This site, on a formyltransferase family protein from Actinomycetes, asks for several kinds of chemistry at once. A binder has to cover nonpolar side chains from helices and strands, supply hydrogen bonds to the backbone of a strand edge, and accommodate charged arginines nearby.

Target sequence: MRIVFLGYGEIGATVLGPLAERHEVTMVVTHEPAYAGLREQHVVTLAEKLGLPFRFARRADEPQVLPVLREAAPEVLVSANWRTRLPESVLNIPTRYPVNVHDALLPAYAGFGSVNWSIRNGESRIGR

Starting minibinder, 63 residues: MDEREAIREILLEVAEDDEVADLLADIVLNLLKSADDLGEYVDFRFWIDSNGVIHIIIIYRRP

In silico complex, binder last:
Amino acid sequence: MRIVFLGYGEIGATVLGPLAERHEVTMVVTHEPAYAGLREQHVVTLAEKLGLPFRFARRADEPQVLPVLREAAPEVLVSANWRTRLPESVLNIPTRYPVNVHDALLPAYAGFGSVNWSIRNGESRIGR
Amino acid sequence: MDEREAIREILLEVAEDDEVADLLADIVLNLLKSADDLGEYVDFRFWIDSNGVIHIIIIYRRP
């Protein structure tokens, strides 16, 4: 599958690695390592190691970036720990699905829907 | 049934696409493996919104 990847930080790199193993990652977009004081290099470091094409951007709809995403012709767009809002102009680029992956720290996230929680609690990693 | 197959079956109900469900299951499993290295409880949730965006949230506790 042809994939455009937008991501940042350790979570971003954790998502990018498996994608690059099994799929054609046609473009990586990440934030500058020093973005908003975070100083994270995980995604750019992995993209360089794997020889993937990449761009730096604050927003995915910047004039220099948006045409590049369209030319990458993704079937799936994967956003992982991306730190700015994704407008419809970006979300409509993939022909199959836009996918958004992000993290949350308990207990601040305790109010979300329970389906995946029940499977996790009943079937696999509970009690480790 | 193993953890990967259970996750894949739920993702297939959301995406209705075998190739996408496989891709998403690999993402979730690798996130869970990395969270185990942190030594902390991990959960995840996923849904598809009215715009067709598939959302995956990984939830972790402290260190």

All structures here are computed, and every effect on binding comes from calculation rather than experiment. In the starting model, the binder's second helix lies across the target's nonpolar surface, while its second strand pairs with the target backbone from Pro98 to Leu106.

## Lys33 to arginine

The binder bearing arginine in place of Lys33 is predicted to perform like the starting design. Neither side chain, on the second helix, keeps a steady contact with the target, so this exchange of one positive group for another has little to act on. Lys33 stays.

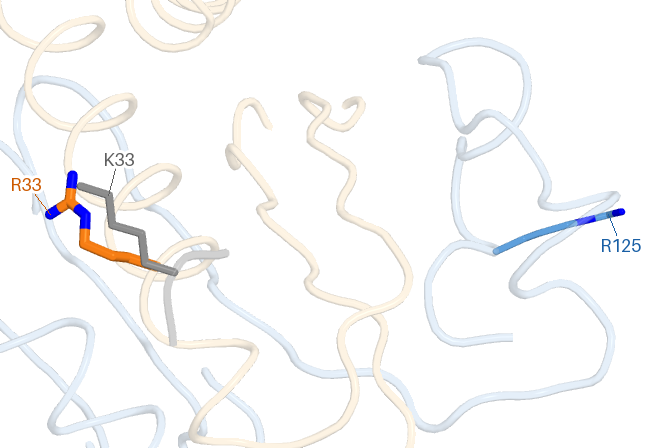
Arginine in place of binder Lys33 near target Arg125, with the old side chain gray, the new one orange and target residues blue. Throughout, dashed lines are the polar contacts of just the one model drawn; only those that persist from model to model count as bonds in the text.

## Phe46 to methionine

The mutant with methionine in place of Phe46 is expected to bind as well as the best design so far. Phe46, on the first strand, has no lasting target contact. The more flexible methionine rests against target Trp117 in a shifted pose, but the added contact brings no evident benefit, and the edit is dropped.

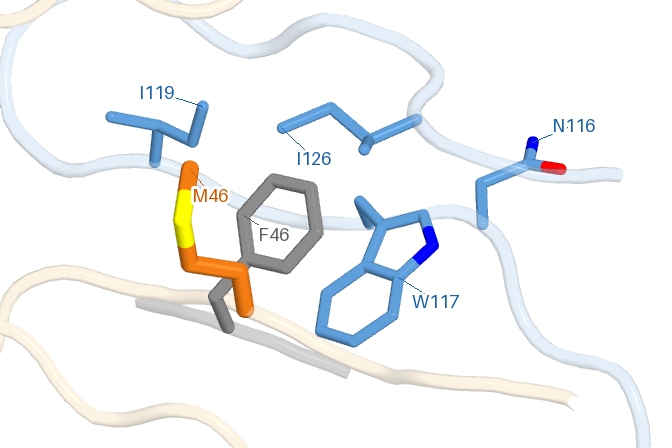
Methionine in place of binder Phe46, with target Asn116, Trp117, Ile119 and Ile126.

## Glu19 to aspartate

With aspartate in place of Glu19, the modelled affinity seems the same as that of the best design so far. Both acids, on the second helix, form a salt bridge with target Arg96, and aspartate also touches target Met1. Keeping the charge probably matters more here than the length of the side chain. Glu19 is retained.

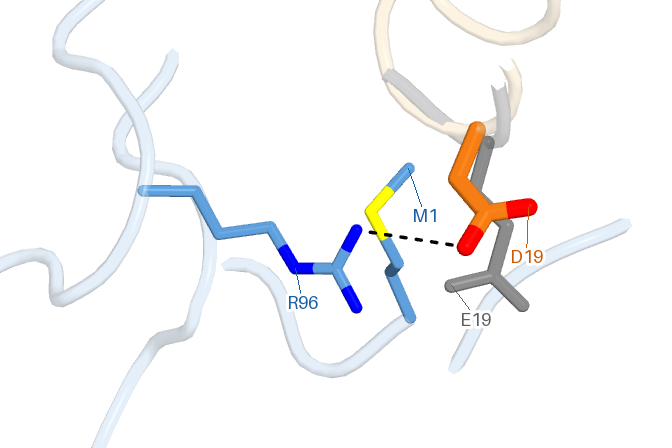
Aspartate in place of binder Glu19, with target Met1 and Arg96.

## Asp43 to tyrosine

For tyrosine in place of Asp43, the affinity prediction comes back level with the best design so far. Asp43, on the first strand, lies against target Trp117, whereas the larger tyrosine finds no steady partner. Elsewhere, binder Asp22 gains a salt bridge with target Arg22. The changes may offset each other, or both may be minor. The edit is not kept.

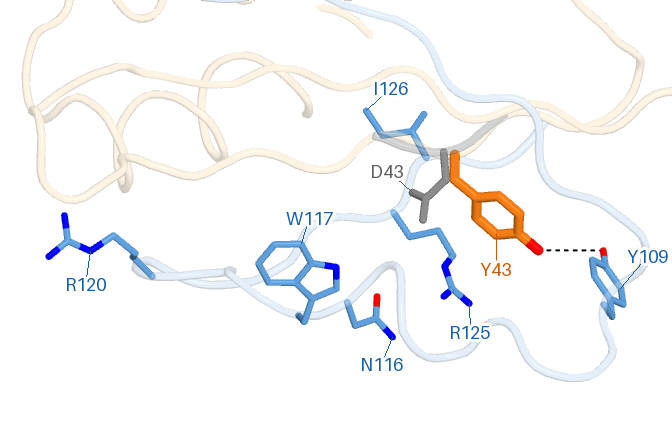
Tyrosine in place of binder Asp43, with target residues including Trp117, Arg120 and Arg125.

## Tyr60 to alanine

Alanine in place of Tyr60 gives a binder predicted to be as tight as the best design so far. On the second strand, Tyr60 hydrogen bonds to target Asp103, lies against Asp103, Ala104 and Leu105, and pairs its backbone with Ala104 and Leu106. Alanine only grazes target Ala104 and Leu105, while binder Trp47 gains contact with target Ser114. The tyrosine's contacts appear dispensable or replaceable in this design, though Tyr60 stays.

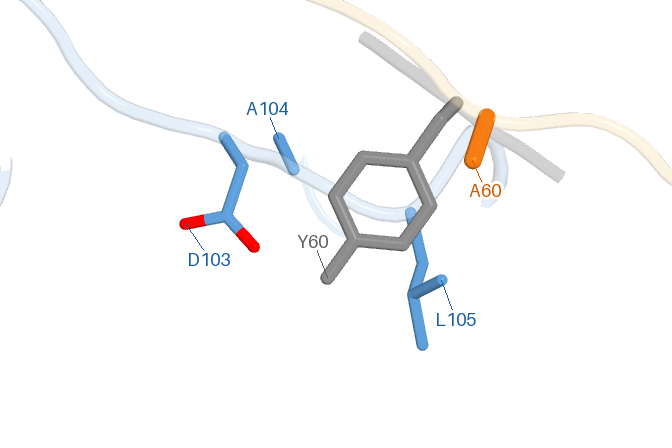
Alanine in place of binder Tyr60, with target Asp103, Ala104 and Leu105.

## Val42 to glutamate

The binder bearing glutamate in place of Val42 matches the best design so far in the prediction. Val42, on the first strand, makes no steady target contact. The longer glutamate reaches target Leu106, and binder Leu38 comes to touch target Ile11. Leucine offers an acid no complementary charge, which may limit the gain. The edit is set aside.

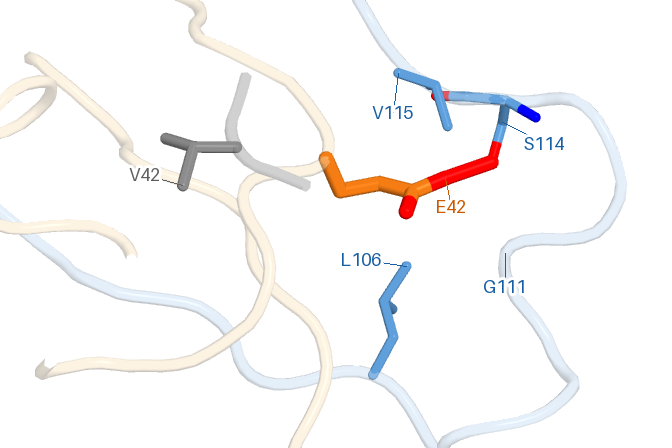
Glutamate in place of binder Val42, with the old binder laid onto the new pose and target Leu106, Gly111, Ser114 and Val115 drawn.

## Arg4 to glutamate

The mutant with glutamate in place of Arg4 is expected to bind about as tightly as the best design so far. Arg4, on the first helix, sits close to the like charge of target Arg22. Glutamate removes that pairing but forms no lasting salt bridge. The pose shifts, and binder His55 hydrogen bonds to target Asn100. The repulsion was perhaps weak to begin with, and Arg4 remains.

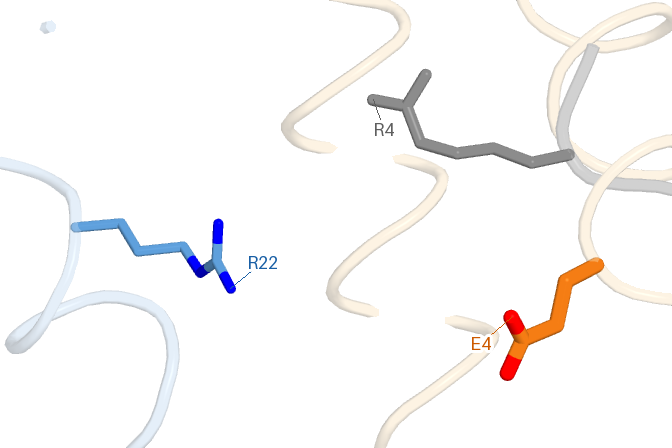
Glutamate in place of binder Arg4, with target Arg22.

## Asp26 to serine

Serine in place of Asp26 seemingly leaves the computed affinity where it is for the best design so far. Asp26, on the second helix, lies against target Arg22 and forms a salt bridge with it, while serine offers a hydrogen bond. As the pose shifts, binder Asp22 takes over the salt bridge and binder Asn30 hydrogen bonds to the backbone of target Thr14. A neighboring acid can apparently cover the loss. Asp26 is kept.

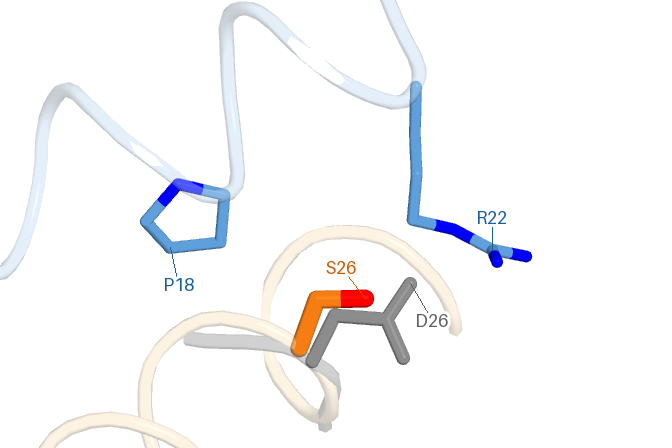
Serine in place of binder Asp26, with target Pro18 and Arg22.

## Glu3 to asparagine

For asparagine in place of Glu3, predicted affinity is flat relative to the best design so far. Glu3, on the first helix, only brushes target Arg120, and asparagine has no steady contact. In the shifted pose, binder Tyr60 loses its hydrogen bond to target Asp103 and its contact with Leu105, again at no clear cost. The edit is dropped.

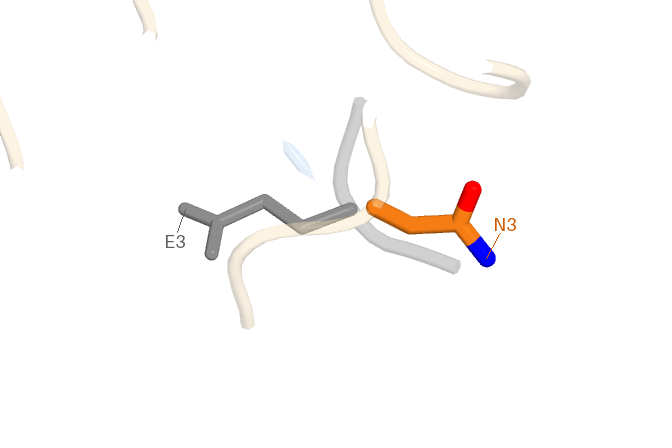
Asparagine in place of binder Glu3, with the old binder laid onto the new pose and no target residue near enough to be drawn.

## Glu3 to tyrosine

Tyrosine in place of Glu3 yields a binder modelled to be as tight as the best design so far. The ring merely skims target Arg120, as the glutamate does. Acid, amide and aromatic side chains all fare alike here, suggesting that the position is too peripheral to matter much. Glu3 stays.

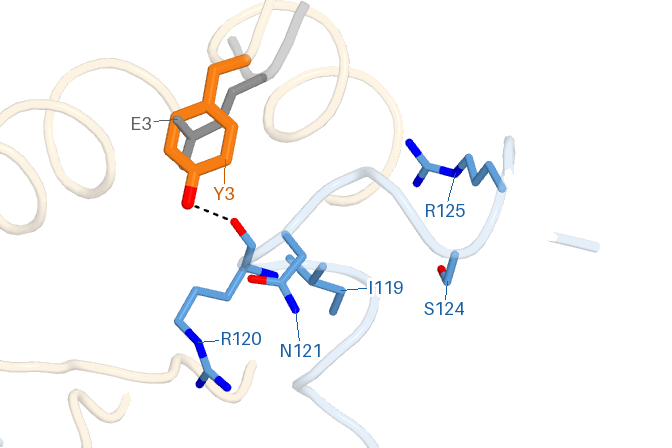
Tyrosine in place of binder Glu3, with target residues including Ile119, Arg120 and Arg125.

## Val20 to isoleucine

The binder bearing isoleucine in place of Val20 is predicted to perform on a par with the best design so far. Val20, on the second helix, rests on target Tyr97. Isoleucine keeps that contact and, in a shifted pose, also reaches target Met1. Either branched, nonpolar side chain seems to suit this spot, and the valine is retained.

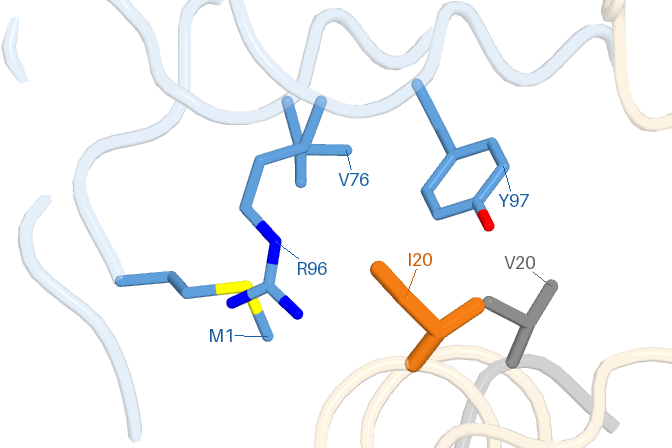
Isoleucine in place of binder Val20, with target Met1, Val76, Arg96 and Tyr97.

## Val20 to asparagine

The mutant with asparagine in place of Val20 is expected to bind less tightly than the best design so far. Like valine, asparagine lies against target Tyr97, and it adds hydrogen bonds to Arg96 and Tyr97. The pose shifts, and binder Ile57 meets target Ala104. Since valine and isoleucine both do better, the likely explanation is that the new bonds do not repay the cost of taking an amide out of water and giving up nonpolar packing. The edit is discarded.

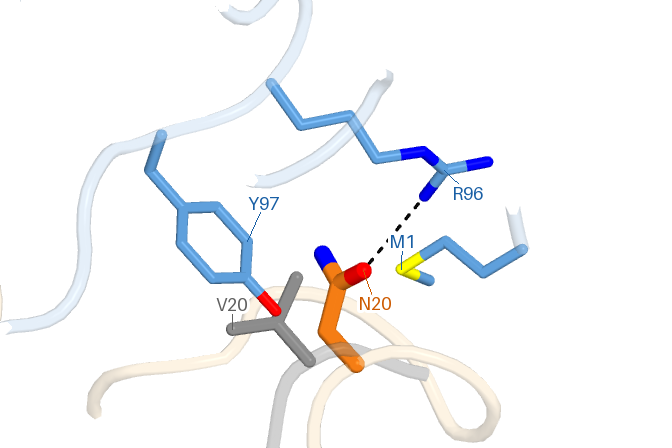
Asparagine in place of binder Val20, with target Met1, Arg96 and Tyr97.

## Ile57 to aspartate

With aspartate in place of Ile57, the computed affinity appears higher than that of the best design so far. Ile57, on the second strand, rests on target His102, whereas aspartate touches Ala104 in a shifted pose. Binder Asn30 gains a hydrogen bond to the backbone of target Thr14, and binder His55 and Ile58 settle against target Asn100 and Val101, respectively. Binder Tyr60 loses its hydrogen bonds to target Asp103 and the Ala104 backbone, along with its contact with Leu105.

The aspartate forms no salt bridge, so the gain may come from the way the whole binder resettles. This mutant becomes the best design so far, and Asp57 is carried forward.

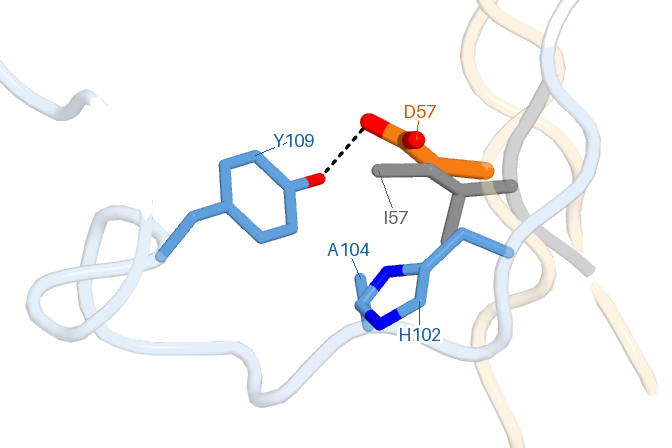
Aspartate in place of binder Ile57, with the old binder laid onto the new pose and target His102, Ala104 and Tyr109 drawn.

## Leu24 to glycine

For glycine in place of Leu24, predicted affinity is down from the best design so far. Leu24, on the second helix, covers target Val99, a contact that glycine cannot make. In the shifted pose, binder Ile56 meets Val99 instead, binder Asp57 leaves target Ala104, and binder Glu19 nears the like charge of target Glu75. Lost nonpolar packing is a plausible cause, and glycine also tends to destabilize helices. Leu24 stays.

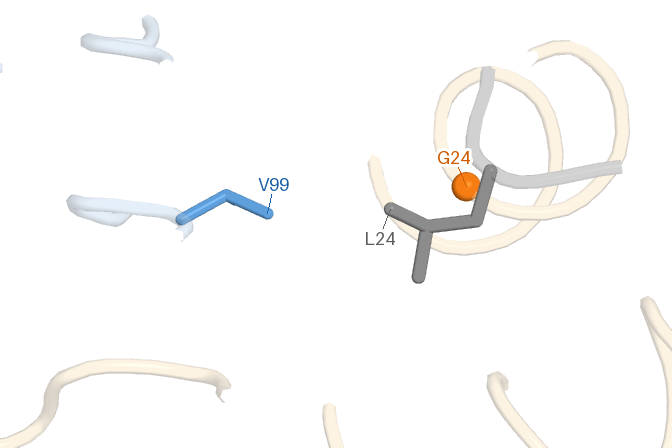
Glycine in place of binder Leu24, with target Val99.

## Tyr60 to phenylalanine

Phenylalanine in place of Tyr60 makes for a looser predicted binder than the best design so far. In that design, Tyr60 lies against target Asp103. Phenylalanine only grazes Asp103, Ala104 and Leu106, the pose shifts, and binder Asp57 loses contact with target Ala104.

The contacts do not fully explain this result. The tyrosine has no hydrogen bond to the target left to lose, and alanine was tolerated here, although before Asp57 was introduced. Tyr60 is retained.

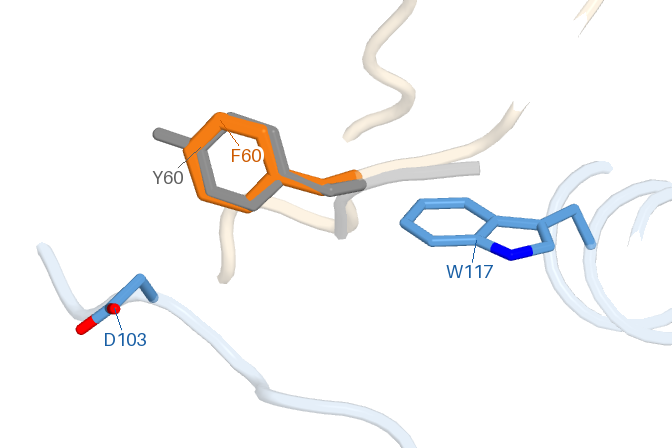
Phenylalanine in place of binder Tyr60, with the old binder laid onto the new pose and target Asp103 and Trp117 drawn.

## Leu23 to methionine

The binder bearing methionine in place of Leu23 is predicted to outperform the best design so far. Leu23, on the second helix, sits against target Met1, Ile3, Leu19 and His23. Methionine keeps these contacts and extends to target Val76 and Val78. Its longer, unbranched chain probably fills this largely nonpolar pocket more completely. The pose shifts and binder Asp57 loses contact with target Ala104, suggesting that this contact is not essential. Met23 is carried forward.

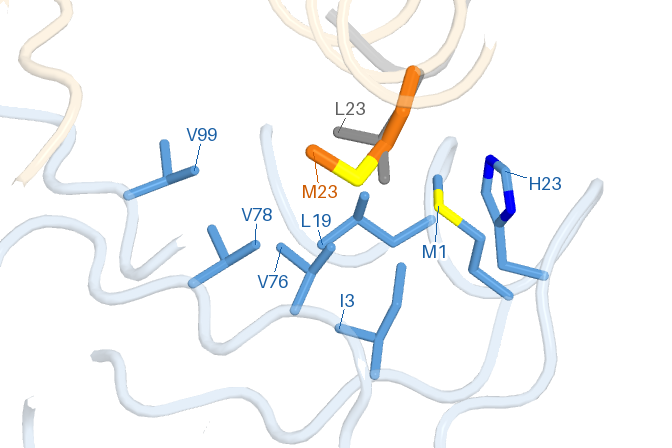
Methionine in place of binder Leu23, with target Met1, Ile3, Leu19, His23, Val76, Val78 and Val99.

## The resulting design

The best design overall combines aspartate in place of Ile57 with methionine in place of Leu23. It is predicted to bind far better than the starting design, and its interface is modelled with confidence.

Final sequence: MDEREAIREILLEVAEDDEVADMLADIVLNLLKSADDLGEYVDFRFWIDSNGVIHIDIIYRRP

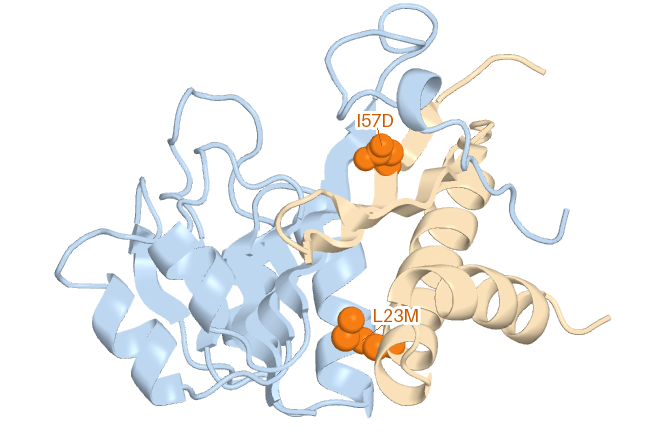
The whole final complex, with the target pale blue, the binder pale orange and the side chains that differ from the start as orange spheres.

## What this target wants

The predictions favor a well-filled nonpolar face on the binder's second helix. Position 23 does best with a long, flexible side chain that reaches target Val76 and Val78. Position 24 needs a side chain such as leucine over target Val99, and position 20 suits valine or isoleucine against target Tyr97. Binder Ile27 and Leu31, neither edited, extend this face over target Thr14, Val15 and Leu19.

On the second strand, binder Ile54, Ile56 and Ile58 pair their backbones with the target from Pro98 to Ala104, though none was edited. Aspartate is favored over isoleucine at position 57, perhaps indirectly, and with it tyrosine is favored over phenylalanine at position 60. Around the rim, binder acids at positions 17, 19 and 26 meet target Arg96 and Arg22, with some latitude at 19 and 26. The edits tried at binder positions 3, 4, 33, 42, 43 and 46 make little predicted difference.

The predictions argue against stripping a side chain from the helix's nonpolar face, as glycine does at position 24, or putting a polar group on it, as asparagine does at position 20, even when that adds hydrogen bonds.